# Mutating a nanobody against shikimate kinase

The target was shikimate kinase from Eubacteriales: MRQIYYIGGSPCCGKSTVAELIAKKYNFQYFKVDDLLEVYINKGAKLGKPLLSKISEMSLDKIWLREPEVQNLEEQYIYNEMFEFILEDLNKLNNDVPIITEGAAFLPNLMSKSGVGKSNYICIVPTNEFQYEKYSQRPWVMQYLEGCSNKELAFENWMKRDYLFADTVLKEALKLGYSTLVVDGKRTIDENLDIIEEVFKFK

The starting nanobody, numbered sequentially along its chain: EVQLVESGGGLVQAGGSLRLSCAASGSTVSIIFLGWYRQAPGKQRVVVASILNSFYPSYSNSVKGRFTISRDNAKNTVYLQMNSLKPEDTAVYYCWLDDDDGDEYWGQGTQVTVSS

In silico complex, binder last:
């Protein structure tokens, strides 16, 4: 049986740094979903998947100026639509070497439906305060949003959408009995790594 | 550590086209934001185009419809296709990225000169 370890959750949590450390320490294959998101969106649009088709053609205003609750719900549908493509690429990797993989696409519900064990998944999310602080300190965020017709509303929607996403996946992971980790910046990366190693039963 | 190397700059006549490339090396962390900035002599460095999550492009008003940002995931390279170039596009163009942990990385820049 292939050994795959999944780190899900939301941005601003150090998931890729921890995944890299695990890959090096245990000589695992590291699969980076985020490097393939554009490929998956284009593939899904070509195959006529509803949300991947929709997002592939949306303007920046359509992306950011809609209600945050709608944005959050559609993000979850998008990850549902692309999940089969992620599995296909995971299946192409070497069966003899364990895989560490991470990304927001690894929703707790998708993990449960796929039969992923409690020792093979962790959901990592930031506190709202930590997330807000990290984004509000970066001037490029507002520079990126200059492409929207209302950048202030776009920023507020973005912050609310990311909060709702983090809240949604945390609650679902807890409900399904998966391990969770809430990041507030007080632990070092090594301390977080120790926690994740315990969850994955690496010792 | 991530290193960014820009290429593709040069001298071009007004109305012409150039394609800039930015190759990222040493990166094993998730890259969330990629972008191109430019700096004209004596001016501030300003954003020209950027991508959020590899598929949400944003453009400054001065380049909308003329410039296109894109990414080739297989080559870990980001591109800026610049069409209908104007003398006011003359600048040093810098590639930039921000990873999931909030670390920013900049390239050394590539000169673009647009003659009338």
């Amino acid at each position: 049986m292939r050994q795959i370890y999944y780190i899900g959750g939301s941005p601003c949590c150090g998931k890729s740094t921890v995944a890299e450390l695990i890959a090096k320490k245990y000589n695992f294959q590291y699969f980076k979903v985020d490097d393939l998101l554009e490929v998956y969106i284009n593939k899904g649009a070509k195959l006529g998947k509803p949300l991947l088709s929709k997002i592939s053609e949306m303007s920046l205003d359509k992306i950011w100026l809609r209600e945050p609750e709608v944005q959050n719900l559609e993000e979850q549908y998008i990850y549902n639509e692309m999940f089969e493509f992620i599995l296909e690429d995971l299946n192409k990797l070497n069966n003899d070497v364990p895989i560490i993989t991470e990304g927001a696409a690894f929703l707790p519900n998708l993990m449960s439906k796929s039969g992923v064990g409690k020792s093979n998944y962790i959901c990592i999310v930031p506190t709202n305060e930590f997330q807000y602080e990290k984004y509000s300190q970066r001037p490029w965020v507002m520079q990126y949003l200059e492409g929207c017709s209302n950048k202030e509303l776009a920023f507020e929607n973005w912050m609310k959408r990311d909060y709702l996403f983090a809240d949604t996946v945390l609650k679902e992971a807890l409900k399904l009995g998966y391990s969770t980790l809430v990041v507030d910046g007080k632990r070092t990366i090594d301390e977080n790594l120790d926690i994740i190693e315990e969850v994955f039963k690496f010792k | 550590e991530v290193q960014l190397v820009e290429s593709g700059g040069g001298l071009v006549q007004a109305g012409g086209s150039l394609r800039l490339s930015c190759a990222a090396s040493g990166s094993t962390v998730s890259i969330i934001f990629l972008g191109w900035y430019r700096q004209a002599p004596g001016k501030q460095r300003v954003v020209v185009a950027s991508i959020l999550n590899s598929f949400y492009p944003s453009y400054s008003n001065s380049v909308k419809g003329r410039f296109t940002i894109s990414r080739d995931n297989a080559k870990n390279t980001v591109y800026l296709q610049m069409n209908s170039l104007k003398p006011e596009d003359t600048a040093v163009y810098y590639c930039w990225l921000d990873d999931d942990d909030g670390d920013e990385y900049w390239g050394q820049g590539t000169q673009v000169t647009v003659s009338s």

All structures and binding changes here were computed by a predictive model rather than measured.

## Round 1: F33→I

Against the starting design, F33→I had the advantage in predicted binding and became the reference. This CDR1 position kept its contact with target W140 but traded W158 for Y144. Binder I32 also reached W140, while T28 lost a backbone hydrogen bond to target K32. The smaller side chain may have fitted better among the aromatic rings.

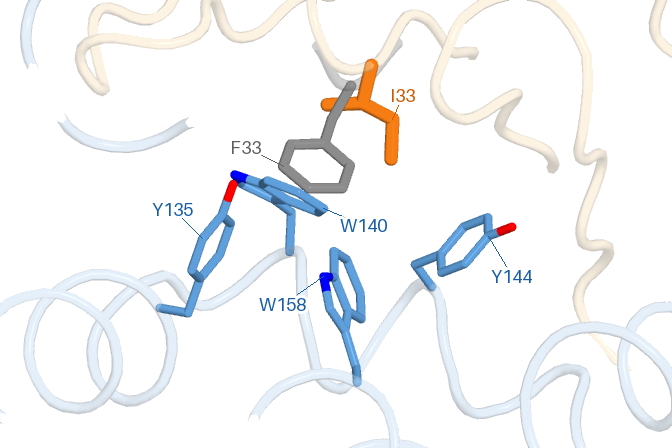
F33→I, with the old side chain in gray, the new in orange, and target Y135, W140, Y144 and W158 in blue. Here and below, any dashes link polar atoms that lie close in one sampled model; a bond that most other predictions lack is treated as absent in the text.

## Round 2: S30→Y and S58→K

Introducing S30→Y in CDR1 and S58→K in CDR2 greatly weakened predicted binding. The tyrosine lay against target P11, C12 and S16, where serine had made little contact. The lysine kept serine's hold on target Y144, reached L60 and moved a backbone hydrogen bond from G147 to E146. These contacts did not explain the drop, and the reference stayed.

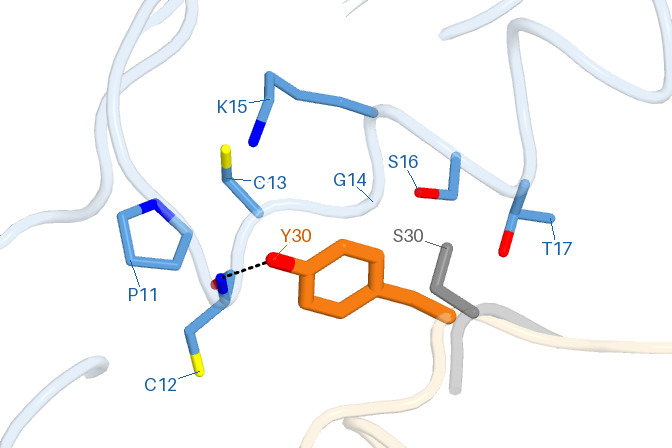
S30→Y near target P11, C12 and S16, with the old binder laid onto the new pose.

## Round 3: L52→Q and D101→Y

With L52→Q and D101→Y, the nanobody was predicted to bind far more loosely, so neither was kept. In CDR2, leucine had nestled among target W64, W140, Y144 and W158, whereas glutamine only grazed W140 and Y144. In CDR3, tyrosine exchanged a hydrogen bond to target T17 for packing around C13, G14 and V183. The pose also shifted, and either mutation could have been responsible.

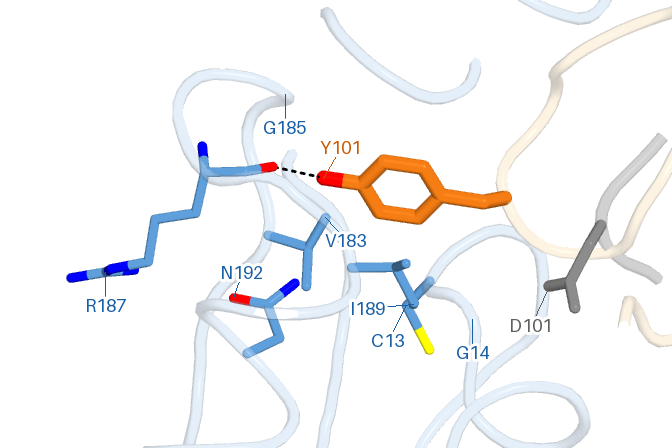
D101→Y beside target C13, G14, V183, R187 and I189.

## Round 4: F55→T

F55→T made for a worse predicted binder and was dropped. The CDR2 phenylalanine had covered target E38, I41, I55 and S56, while threonine just brushed L37 and I41. It was probably too small for this largely helical surface.

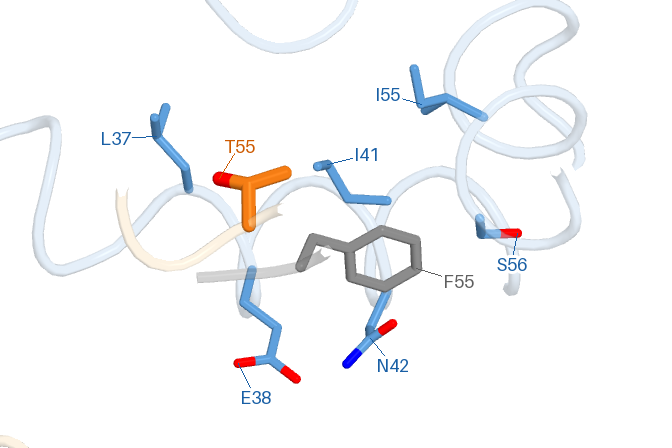
F55→T with target L37, E38, I41, I55 and S56.

## Round 5: S54→G and D99→T

S54→G with D99→T beat the reference in predicted binding, and both were carried forward. In CDR2, serine had skimmed target D34 and E38, and glycine skimmed only E38. CDR3 position 99 stayed in faint contact with target R138. Such small differences left the gain unexplained.

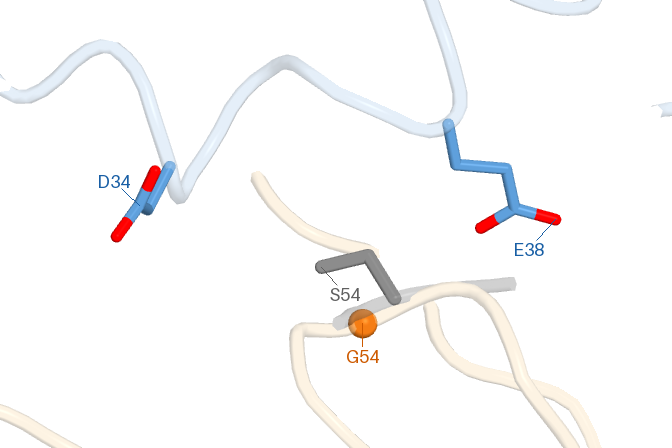
S54→G next to target D34 and E38.

## Round 6: V29→L and D100→E

The conservative pair V29→L and D100→E left predicted binding about the same. The CDR1 leucine formed a backbone hydrogen bond to target K32, which valine had hardly contacted. The longer CDR3 acid reached the backbone of target C13, G14 and K15 but gave up a bond to K134. Gains and losses may have cancelled, and the reference stood.

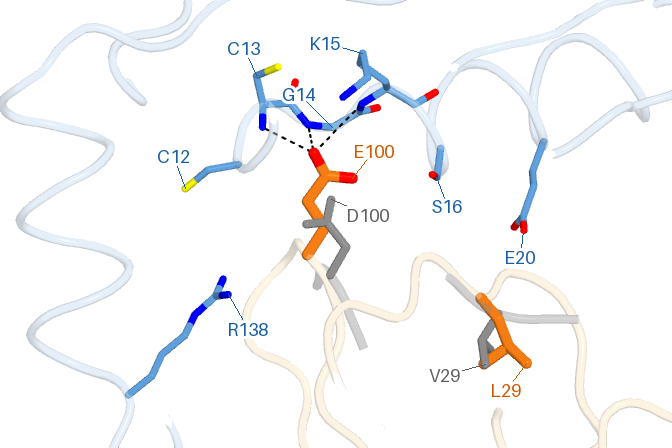
D100→E and V29→L with target C12 through S16, E20 and R138.

## Round 7: I32→E and Y56→L

Once I32→E and Y56→L were in place, the nanobody was predicted to bind more tightly, making this the new reference. In CDR1, glutamate preserved isoleucine's packing against target W140 and added a hydrogen bond to Y135 and a salt bridge to R138. In CDR2, leucine lost target I55 but retained I63 and the backbone bond to Y144. The new polar contacts were a plausible cause, though neither mutation was tested alone.

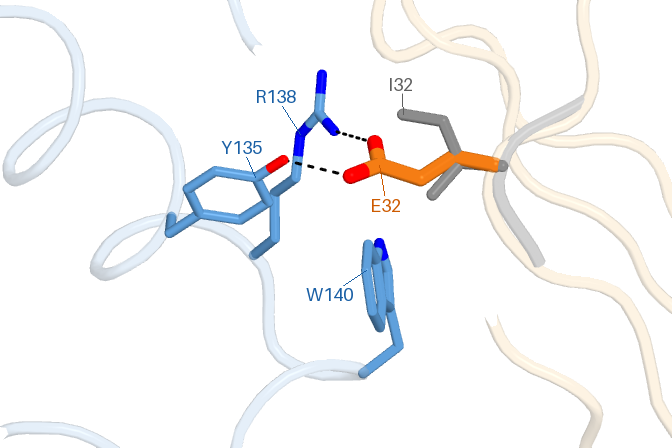
I32→E among target Y135, R138 and W140.

## Round 8: S30→N and N53→D

S30→N and N53→D made for a far worse predicted binder and were discarded. Both positions had been marginal contacts. In a shifted pose, the CDR1 asparagine bonded to target T17, while the CDR2 aspartate paired with target K32 but sat close to D34. Repulsion between the acids may have hurt, as may the packing lost by binder L52 and F55.

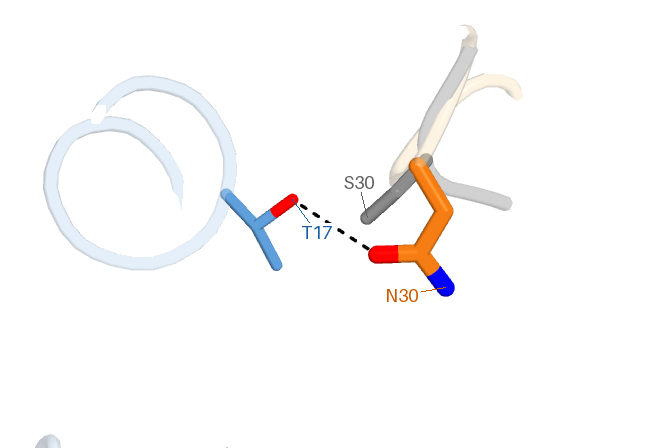
S30→N near target T17, with the old binder laid onto the new pose.

## Round 9: G54→P

Between G54→P and the reference, predicted binding favored the reference. Proline pressed against target D34 and L37, making more contact than glycine had, but binder L52 lost touch with target W64. The rigid ring may have distorted CDR2.

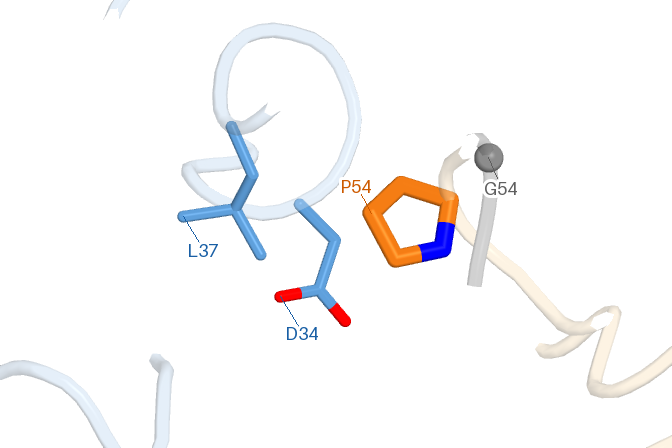
G54→P beside target D34 and L37.

## Round 10: L52→I and S58→R

The CDR2 mutations L52→I and S58→R sharply weakened predicted binding and were set aside. In the reference, L52 filled the target's aromatic cluster and S58 bonded to the backbone of target Y144. The variant could not be placed reliably, so its contacts were unknown.

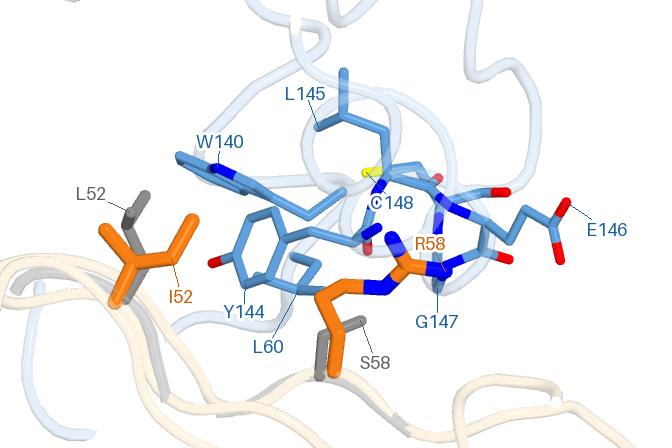
L52→I and S58→R near target L60, W140 and Y144, with the variant laid onto the earlier pose.

## Round 11: Y59→N

With Y59→N, the nanobody was expected to bind more loosely, so tyrosine stayed. That CDR2 residue had only brushed target G147, whereas asparagine bonded to target E38 in a different pose. Tyrosine may have supported the original orientation indirectly.

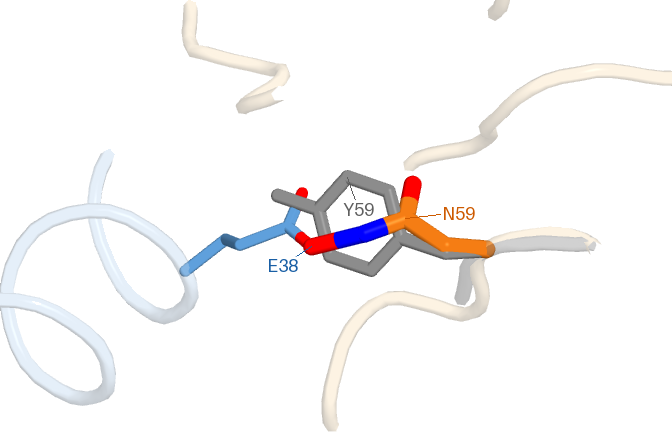
Y59→N near target E38, with the old binder laid onto the new pose.

## Round 12: L52→K

L52→K made for a much poorer predicted binder and was rejected. No trustworthy pose emerged, but this time position 52 had changed alone. Leucine's surroundings, target W64, W140, Y144 and W158, probably offered a charged side chain too little compensation for leaving water.

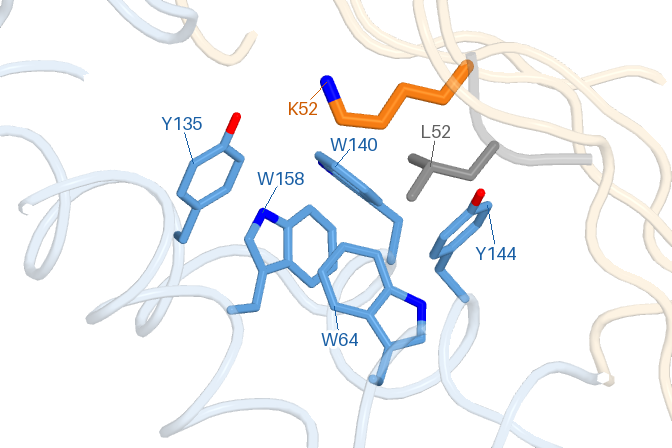
L52→K with target W64, Y135, W140, Y144 and W158.

## Round 13: L52→N and S58→I

L52→N with S58→I fell far behind the reference in predicted binding. The pose was too uncertain to read. Asparagine plausibly suited the target's aromatic cluster less than leucine did, and isoleucine had no hydroxyl to offer the backbone of target Y144, but the two effects could not be separated.

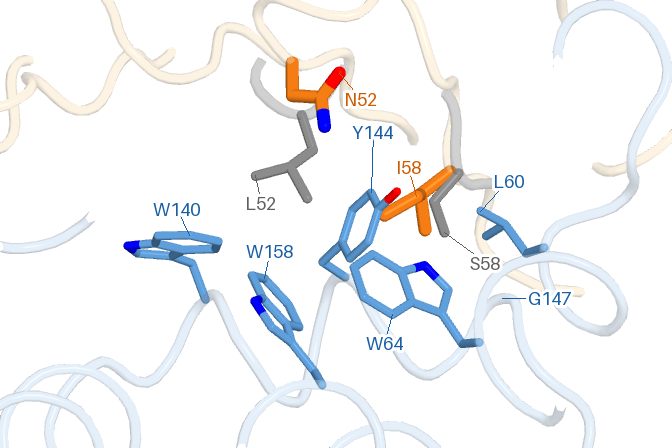
S58→I and L52→N near target L60, W64, W140, Y144 and W158, with the variant laid onto the earlier pose.

## Round 14: S50→D

In CDR2, S50→D severely weakened predicted binding and was not kept. Serine had sat at the edge of target Y144, and the variant had no dependable pose. A charge may have been hard to accommodate beside that ring.

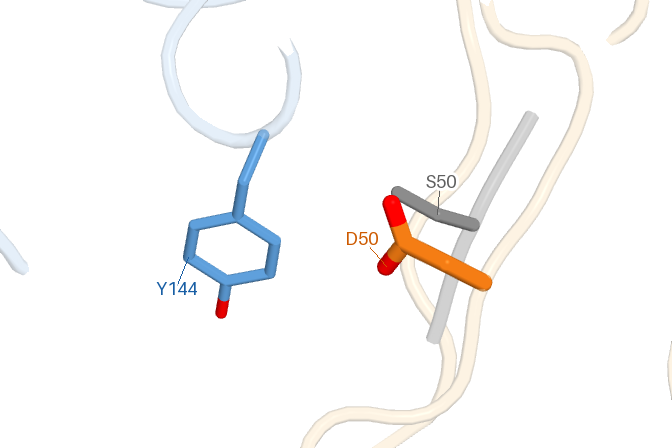
S50→D beside target Y144.

## Round 15: T28→I and I33→F

Carrying T28→I and I33→F, the nanobody was predicted to bind much more loosely, and the reference held. In CDR1, position 28 remained only lightly in touch with target E20, and phenylalanine met W140 and Y144 as isoleucine had. The contacts gave no clear reason. Round 1 had also favored isoleucine at 33, but T28→I could have contributed here.

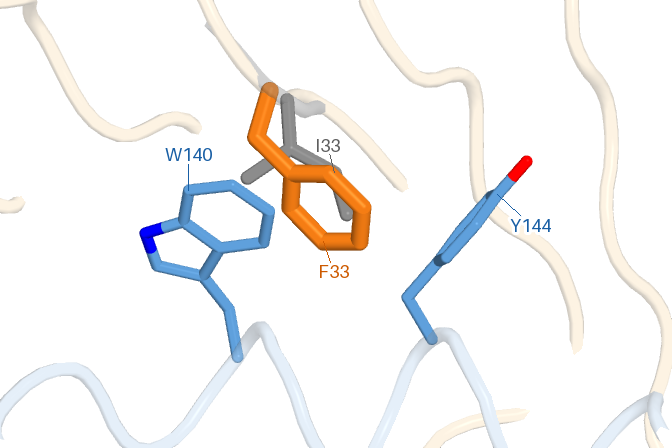
I33→F against target W140 and Y144.

## Round 16: P57→K and G102→D

P57→K and G102→D made for a better predicted binder, which became the reference. Both old residues had scarcely met the target. The CDR2 lysine now formed a salt bridge with target E38, and the CDR3 aspartate with K134 and R138. Binder S30 also gained a hydrogen bond to target Y30. Complementary charges probably helped, though each mutation's share was unknown.

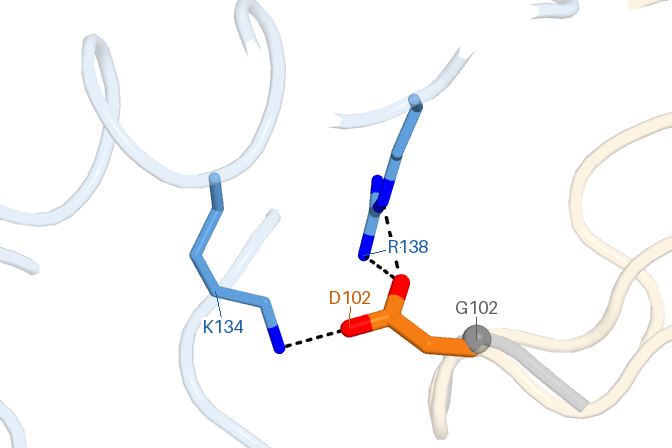
G102→D with target K134 and R138.

## Round 17: I33→L and S50→R

Against I33→L with S50→R, the reference kept a large advantage in predicted binding. Binder I33 had rested on target W140 and Y144, with S50 just reaching Y144, but the variant's placement was unreliable. Arginine may have brought unwelcome bulk and charge, although leucine's different branching could also have mattered.

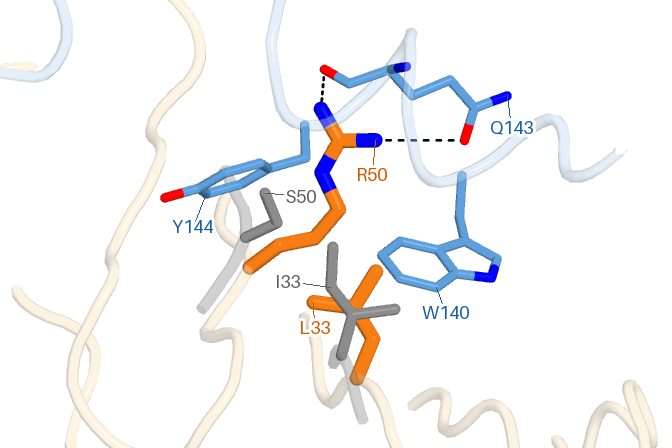
S50→R and I33→L near target W140, Q143 and Y144.

## Round 18: L56→I

The CDR2 isomer swap L56→I weakened predicted binding, so leucine remained. Isoleucine still touched target I63 but lost the backbone hydrogen bond to Y144, and binder S30 lost its bond to target Y30. Branching nearer the backbone may have nudged the loop out of position.

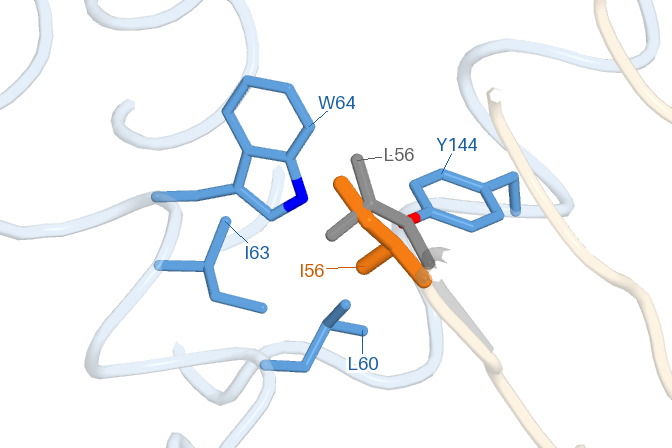
L56→I among target L60, I63, W64 and Y144.

## What this target wants

The best design came from round 16 and was predicted to bind far better than the start, with a confidently modelled interface. It carried I32→E, F33→I, S54→G, Y56→L, P57→K, D99→T and G102→D.

Its sequence: EVQLVESGGGLVQAGGSLRLSCAASGSTVSIEILGWYRQAPGKQRVVVASILNGFLKSYSNSVKGRFTISRDNAKNTVYLQMNSLKPEDTAVYYCWLDTDDDDEYWGQGTQVTVSS

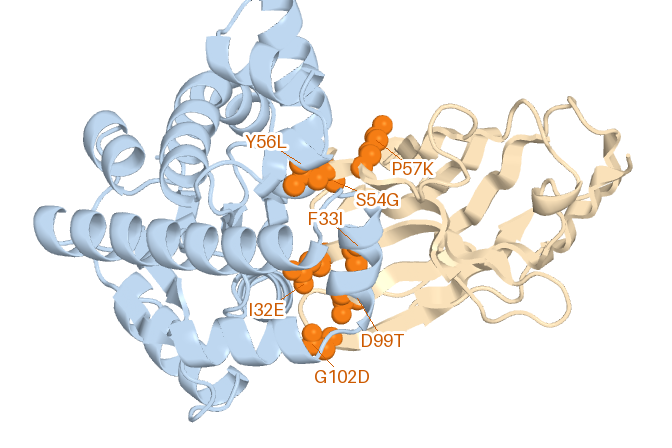
The final complex, with the target in pale blue, the binder in pale orange and side chains that differ from the start as orange spheres.

The predictions favored a hydrophobic center: binder L52 among target W64, W140, Y144 and W158, supported by binder I33 and W96. Nearby, they favored a large ring at binder position 55 against target L37 and I41, and hydrogen bonds from binder L56's backbone and S58 to target Y144.

Around that center, the favored designs matched charges, with binder E32 facing target R138, D102 facing K134 and R138, and K57 facing E38, although each arrived in a double mutation.

The predictions argued against charge at binder positions 50 and 52, proline at 54, threonine at 55, isoleucine at 56 and asparagine at 59. Every variant replacing L52, S30 or S58 fared far worse, though the serines were never changed alone. Extra contacts brought no predicted benefit when they came at the cost of L52's packing.